Biochemist: The target is a bacterial DUF2249 domain-containing protein.

Target sequence: MQLIPENAQKVDVEGATVDFYKFEKDGITYYAFDTSRCGPPEPMVNAMAGLKLITAPNVKLIMINHKMPMGLLNKIEENYDIEKEELPDGRVKLVFSYRPGKSEEANLNDSSCHG

Starting nanobody, numbered sequentially along the chain: QVQLQESGGGLVQAGGSLRLSCAASGRTGSIKVMGWYRQAPGKEREFVATIWSFGITYYADSVKGRFTISRDNAKNTVYLQMNSLKPEDTAVYYCAANTSPRRIFSGPEASDADYWGQGTQVTVSS

Predicted structure:
């Protein structure tokens, strides 16, 4: 089973270092990226870039990584609803969804709070 | 299309501090990541520190807790604050930048950068 559909459109995402793909399913817009072949800090960098795209409940972010990104989760787990799955090949898949009242705190004023 | 100019190197006693600067000019809007590498005589160039989008930083284990990388976006300048310097920190320090979104600029073997400065010498005496 493909984790990213063949009809997904490659899109440019500000600050990202890997390609992002956009597709629609059941009225939900998905953005997906795969950092499973990257080392630190690229999983964090690309996840932060992708999370800026989750501005409404109908937008979700899919992250594929070689291991559970504990540094990322420690930073933002309270701000999003996160589905976590271990894949048969040992990689992990995370799906981030907008969490009303909490996601706005993560993207406050869209100011770049570094760190 | 991007030029990098280092400054701030010099001679310092062990335990001392130095602050390196790297000013970027040219088509700087396309820069995705900037960082520092170093090369001691007879050794391979090694990763020191990088700063990425959103202020995310990454350090070599040998410098964690002693070195701090930071960026002034208004000046297109990256700084490396080097504290608690040791003789083994002696090297030519190179500023590096990547503009390619698909380039990997992390980890001990990630020495592939789009642009390099000419280097600045840091010498730490015992």

Structural biologist: Every structure and binding effect here is computed rather than measured.

Biochemist: The first step is G107P, in the nanobody's CDR3. What happens?

Structural biologist: The starting design has no reliable placement on the target, so G107 has no contacts to name. The substitution ranks worse and is dropped. Proline restricts a backbone that glycine leaves flexible, but the variant's placement is also uncertain, so the cause is unclear.

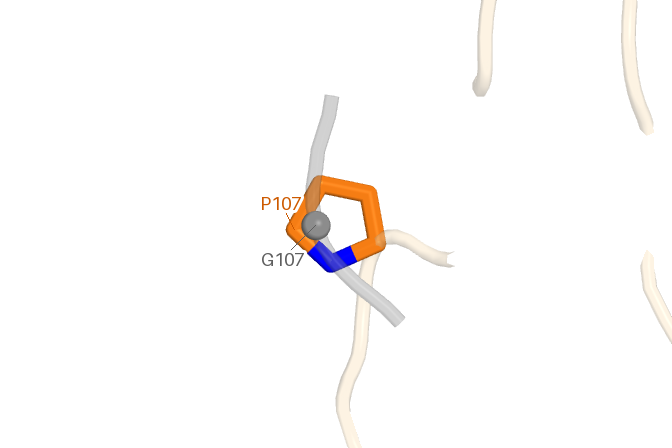
G107P, with no target residue near enough to draw; close-ups show the old side chain in gray, the new one in orange and target residues in blue. Each close-up shows one of several predicted models, with close polar atoms joined by dashes; the text follows the consensus of the predictions, so the two can differ.

Biochemist: What about W52K, in CDR2?

Structural biologist: The partners of W52 are likewise unknown. Lysine is predicted to impair binding, so tryptophan stays. A broad aromatic face becomes a flexible, charged chain, with no dependable complex to show why that matters.

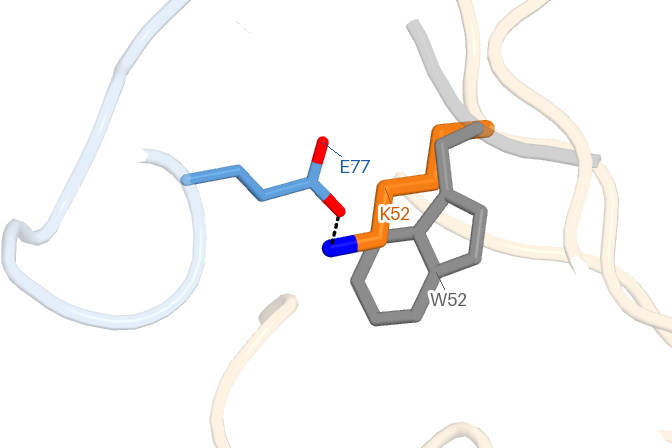
W52K, shown with target E77.

Biochemist: And R102A, in CDR3?

Structural biologist: This removes a long, positive side chain with no assignable contacts. The variant ranks worse than the start. Its position remains unresolved, so I cannot say whether charge or reach is missed.

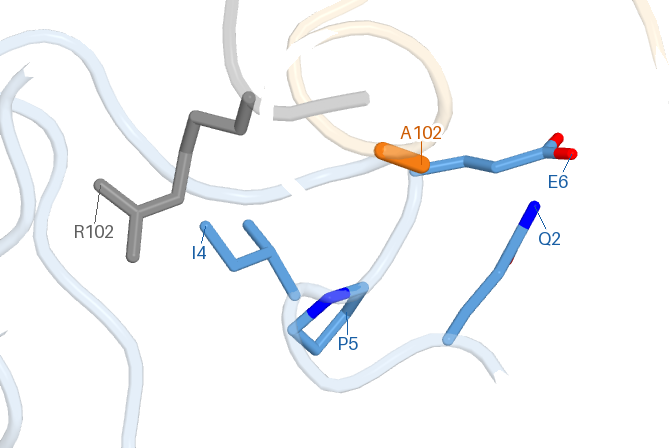
R102A, with target Q2, I4, P5 and E6.

Biochemist: How does I56L fare in CDR2?

Structural biologist: It moves a branch within a hydrophobic side chain whose target neighbors are undefined. The design is predicted to bind worse, and no trustworthy contacts emerge to explain it.

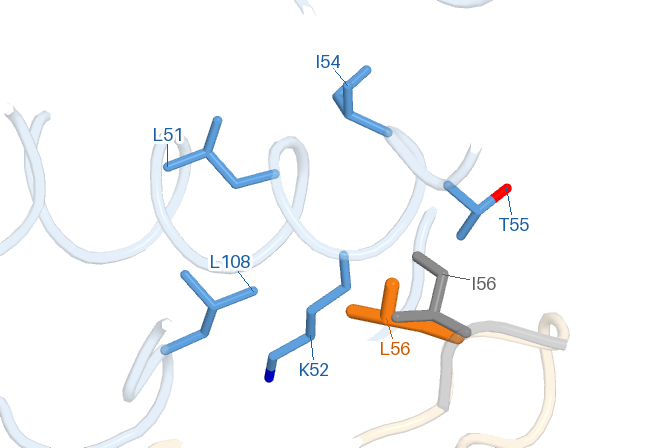
I56L, with target L51, K52, I54, T55 and L108.

Biochemist: What does F105H do in CDR3?

Structural biologist: F105 has no established partner in the starting design. Histidine ranks worse. Its ring is smaller and more polar, but without a settled complex that is only a possible cause.

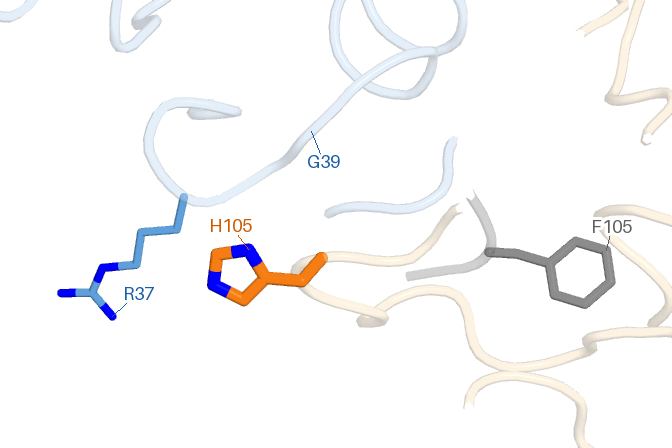
F105H, alongside target R37 and G39.

Biochemist: The next step is P108H, in the same loop. How does it compare?

Structural biologist: P108 cannot be located against the target either. This substitution is predicted to improve binding and gives the best design so far. The nanobody now has a credible placement, with H108 grazing target P40 and P41. Such light contact suggests that freeing the loop from proline's constraint may matter more than anything histidine touches.

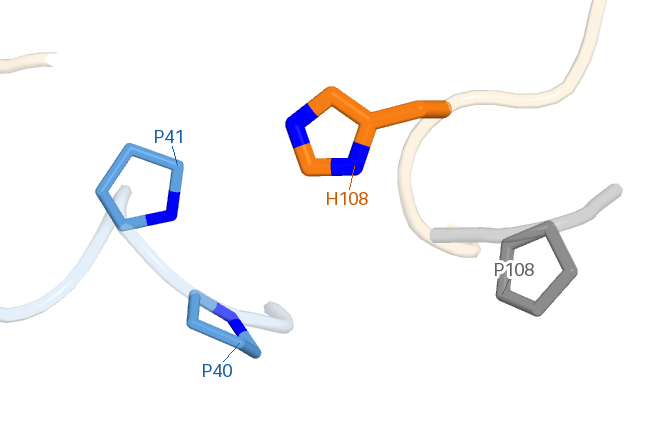
P108H, beside target P40 and P41.

Biochemist: With H108 carried forward, what comes of R103L in CDR3?

Structural biologist: R103 only brushes target C38. With leucine, the design ranks far worse than the best design so far and loses its defined placement. That faint contact does not explain the drop; arginine may support the loop's shape or supply a useful charge.

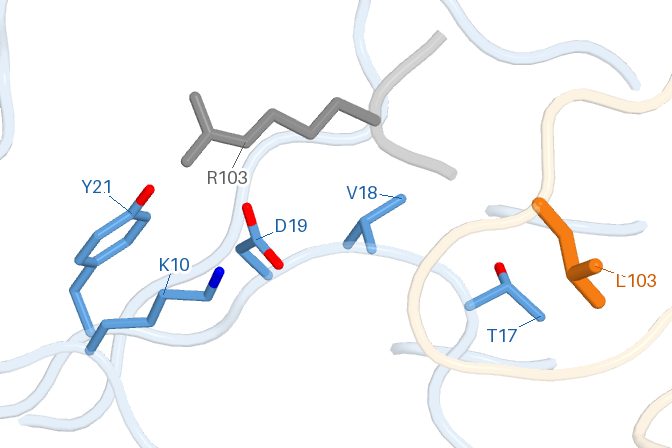
R103L, with target K10, T17, V18, D19 and Y21.

Biochemist: What about Y58F, in CDR2?

Structural biologist: Y58 rests against target P40 and P41, a common pairing of aromatic and proline rings. Phenylalanine is predicted to impair binding greatly. The complex becomes uncertain although the ring remains, which suggests a role for the hydroxyl that the packing alone does not reveal.

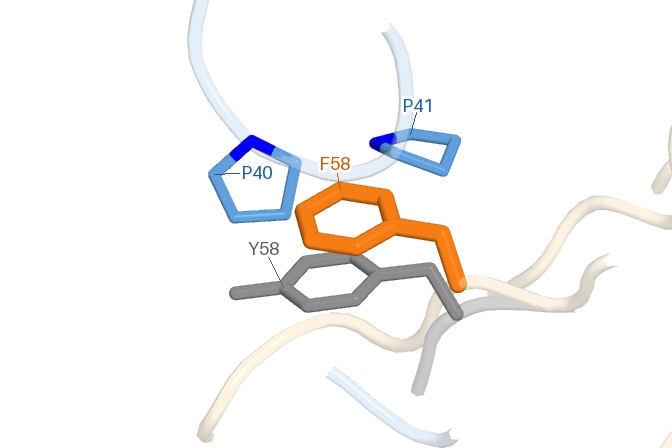
Y58F, next to target P40 and P41.

Biochemist: How does F105H fare now that the binder carries H108?

Structural biologist: Here F105 makes glancing contact with target E42. The variant ranks far worse and has no convincing placement. Phenylalanine's hydrophobic bulk may help seat CDR3 more than its light contact implies.

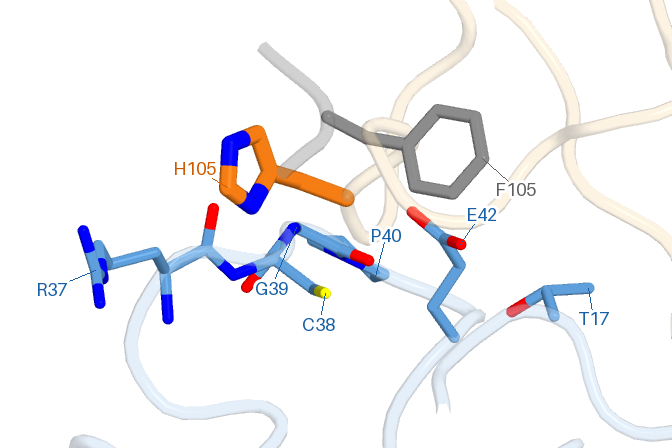
F105H, among target T17, R37, C38, G39, P40 and E42.

Biochemist: And F105E at that position?

Structural biologist: Starting again from phenylalanine skimming target E42, the design is predicted to bind much worse. No reliable interface remains. Glutamate could repel target E42, but since histidine also does poorly, losing the nonpolar ring is the likelier shared cause.

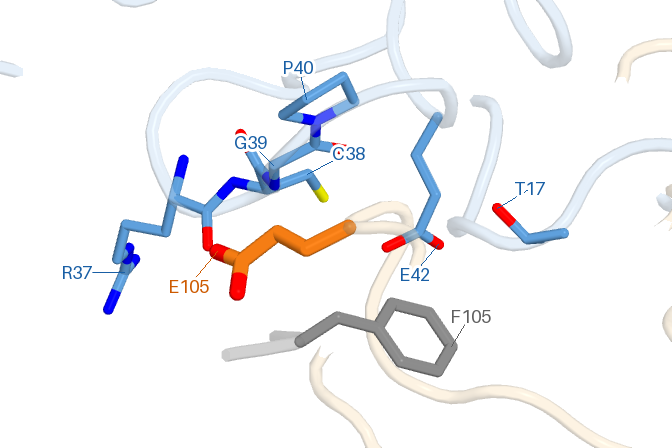
F105E, with target T17, R37, C38, G39, P40 and E42.

Biochemist: Back in CDR2, what does Y58L do?

Structural biologist: It replaces the tyrosine lying on target P40 and P41 with a branched aliphatic chain. This ranks worse, and the placement is again doubtful. Both replacements lack the hydroxyl, so the whole tyrosine may be needed, though the contacts do not explain why leucine costs less than phenylalanine.

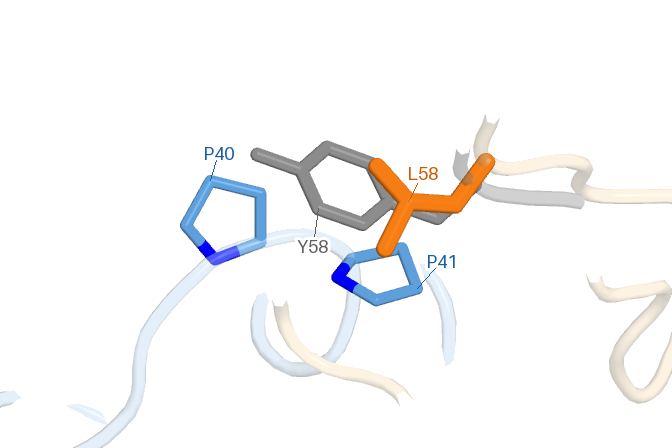
Y58L, shown with target P40 and P41.

Biochemist: What happens with P101E, in CDR3?

Structural biologist: P101 sits against target T17. Glutamate is predicted to impair binding, leaving no dependable contacts. It may loosen a useful bend in the loop or bring negative charge too near target D19.

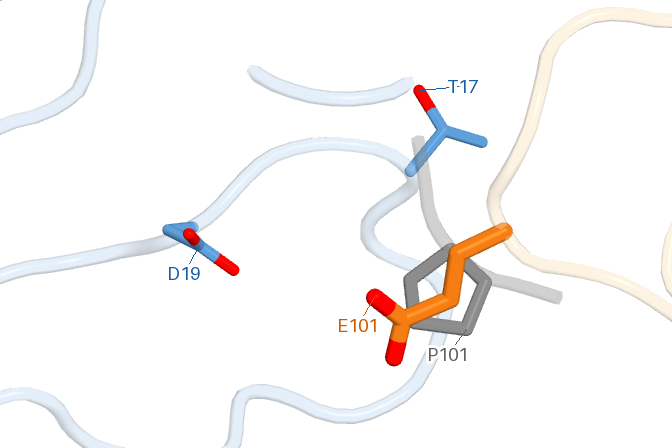
P101E, with target T17 and D19.

Biochemist: The next step is G55N, in CDR2. What is the result?

Structural biologist: G55 just reaches target S111. Asparagine ranks better and joins H108 in the best design so far. N55 makes no persistent contact with the target, so the interface does not explain the gain. Asparagine tolerates some backbone angles typical of glycine and might steady the turn.

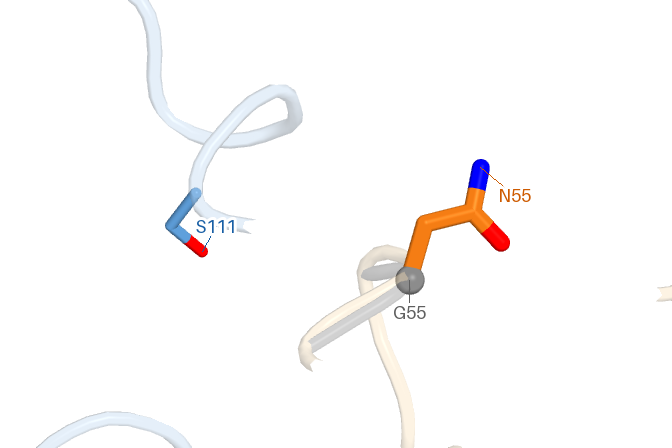
G55N, shown with target S111.

Biochemist: What about W52Y in that loop?

Structural biologist: W52 now nestles against target T17, P41, E42 and V45, where loops meet a helix. With tyrosine the design is predicted to bind better, and the substitution is kept. Y52 retains those contacts and adds a hydrogen bond to target E42. The nanobody also shifts: its F54 gains packing against target V45, its P101 meets target D19, and its R102 forms a backbone-to-backbone hydrogen bond with target T17. The smaller ring probably lets both binder loops settle while offering the glutamate a polar partner.

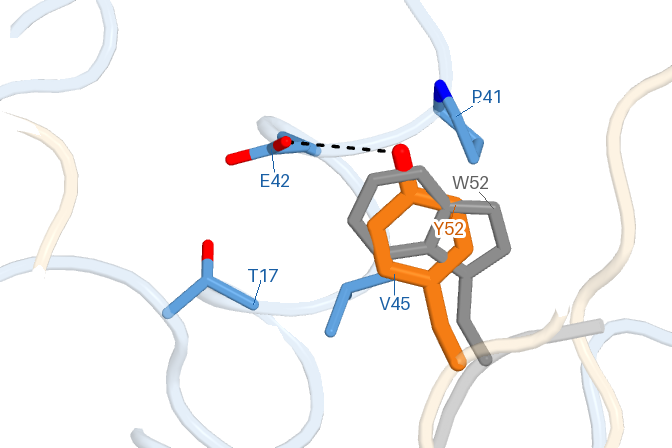
W52Y, among target T17, P41, E42 and V45.

Biochemist: With Y52 in place, how does I56L compare?

Structural biologist: In this design, I56 fits against target P41, M44, V45 and S111. Leucine ranks far worse, and the nanobody can no longer be placed with confidence. The side chains match in size and are both hydrophobic, so this largely nonpolar patch probably favors isoleucine's shape, with its branch close to the backbone.

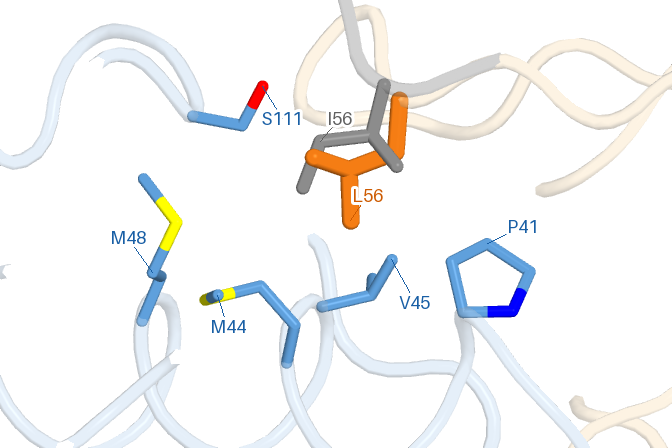
I56L, with target P41, M44, V45, M48 and S111.

Biochemist: What does K32T do in CDR1?

Structural biologist: K32 lightly touches target A16 and T17. The substitution is predicted to impair binding. T32 grazes only target A16, and binder R102 loses its packing against target E42. The longer lysine may therefore help position neighboring CDR3.

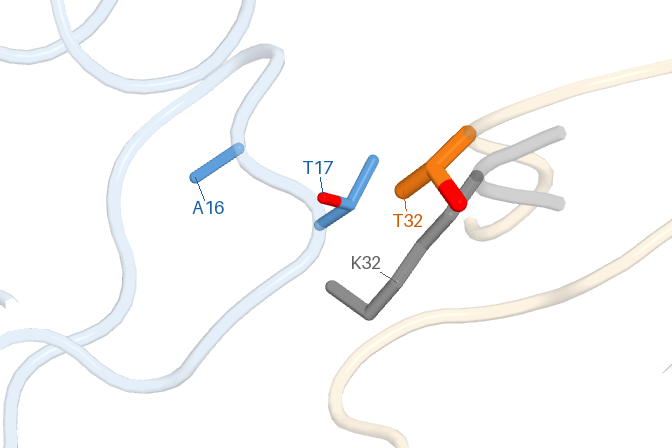
K32T, beside target A16 and T17.

Biochemist: And F54E, in CDR2?

Structural biologist: F54 lies along the target helix at V45, M48, A49 and K52, and also contacts target N109. The variant is predicted to bind far worse, with no well-defined complex. Although target K52 offers an opposite charge, the patch is mostly nonpolar, and burying a carboxylate in place of a ring is probably costly.

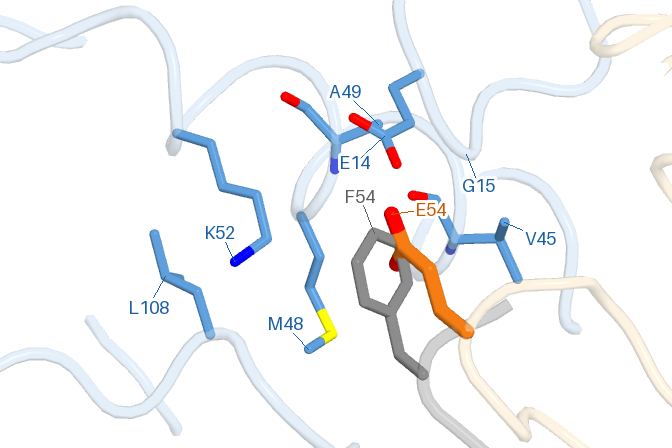
F54E, with target residues including V45, M48, A49 and K52.

Biochemist: How does the neighboring substitution S53A turn out?

Structural biologist: S53 presses against target G15 and hydrogen-bonds to its backbone. Alanine ranks better and is carried forward. A53 keeps the packing without the hydrogen bond. Elsewhere, binder F105 gains packing against target E42 and loses it against target R37, while binder Y58 loses its packing with target P40. Perhaps the hydrogen bond does not repay the cost of stripping water from serine, though the rearrangement could also contribute.

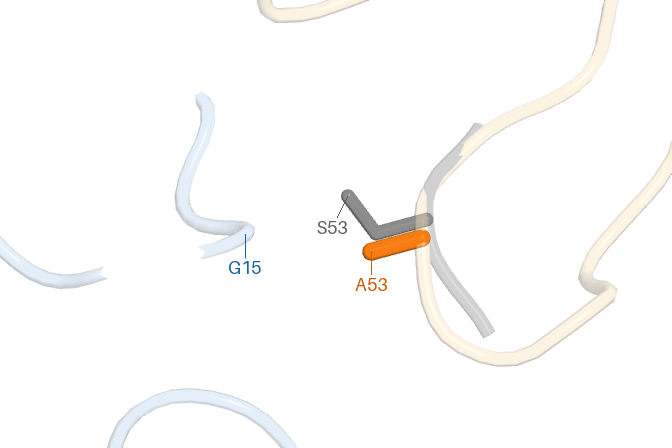
S53A, next to target G15.

Biochemist: Which design is best overall?

Structural biologist: The one carrying W52Y+S53A+G55N+P108H. It ranks far better than the start and has a confidently predicted interface.

Its sequence is: QVQLQESGGGLVQAGGSLRLSCAASGRTGSIKVMGWYRQAPGKEREFVATIYAFNITYYADSVKGRFTISRDNAKNTVYLQMNSLKPEDTAVYYCAANTSPRRIFSGHEASDADYWGQGTQVTVSS

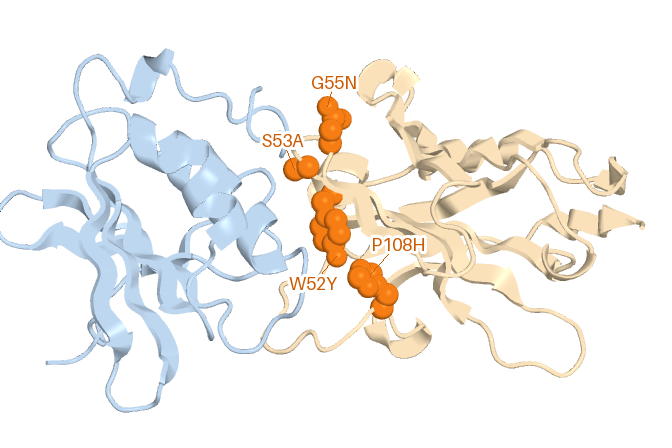
The whole final complex, with the target in pale blue, the binder in pale orange and the side chains changed by W52Y+S53A+G55N+P108H as orange spheres.

Biochemist: What does this target want from a binder?

Structural biologist: The predictions favor a closely fitted, mostly aromatic and hydrophobic CDR2 over the target helix and its adjoining loops. Binder position 52 suits tyrosine, which covers target T17, P41 and V45 and hydrogen-bonds to target E42. Position 53 suits a small alanine against target G15, and position 54 a nonpolar ring along target V45, M48, A49 and K52. Isoleucine is favored at 56, against target P41, V45 and S111, and tyrosine at 58, against target P41.

In CDR3, they favor backbone pairing supported by side-chain packing. Binder R102 pairs its backbone with that of target T17 and forms a salt bridge with target E42. Binder F105 makes backbone hydrogen bonds with target R37 and G39 while resting against target C38 and E42. Nonpolar residues complete the surface: binder P101 on target V18 and D19, binder I104 on target R37, and CDR1's V33 on target T17.

Binder residues with little direct contact matter too, with asparagine preferred to glycine at 55, histidine to proline at 108, and K32 and R103 worth retaining. The predictions argue against glutamate at binder positions 54, 101 or 105, and against histidine at 105. They also caution against assuming that similar side chains are interchangeable, since moving the branch at 56 or removing the hydroxyl at 58 is enough to impair predicted binding sharply.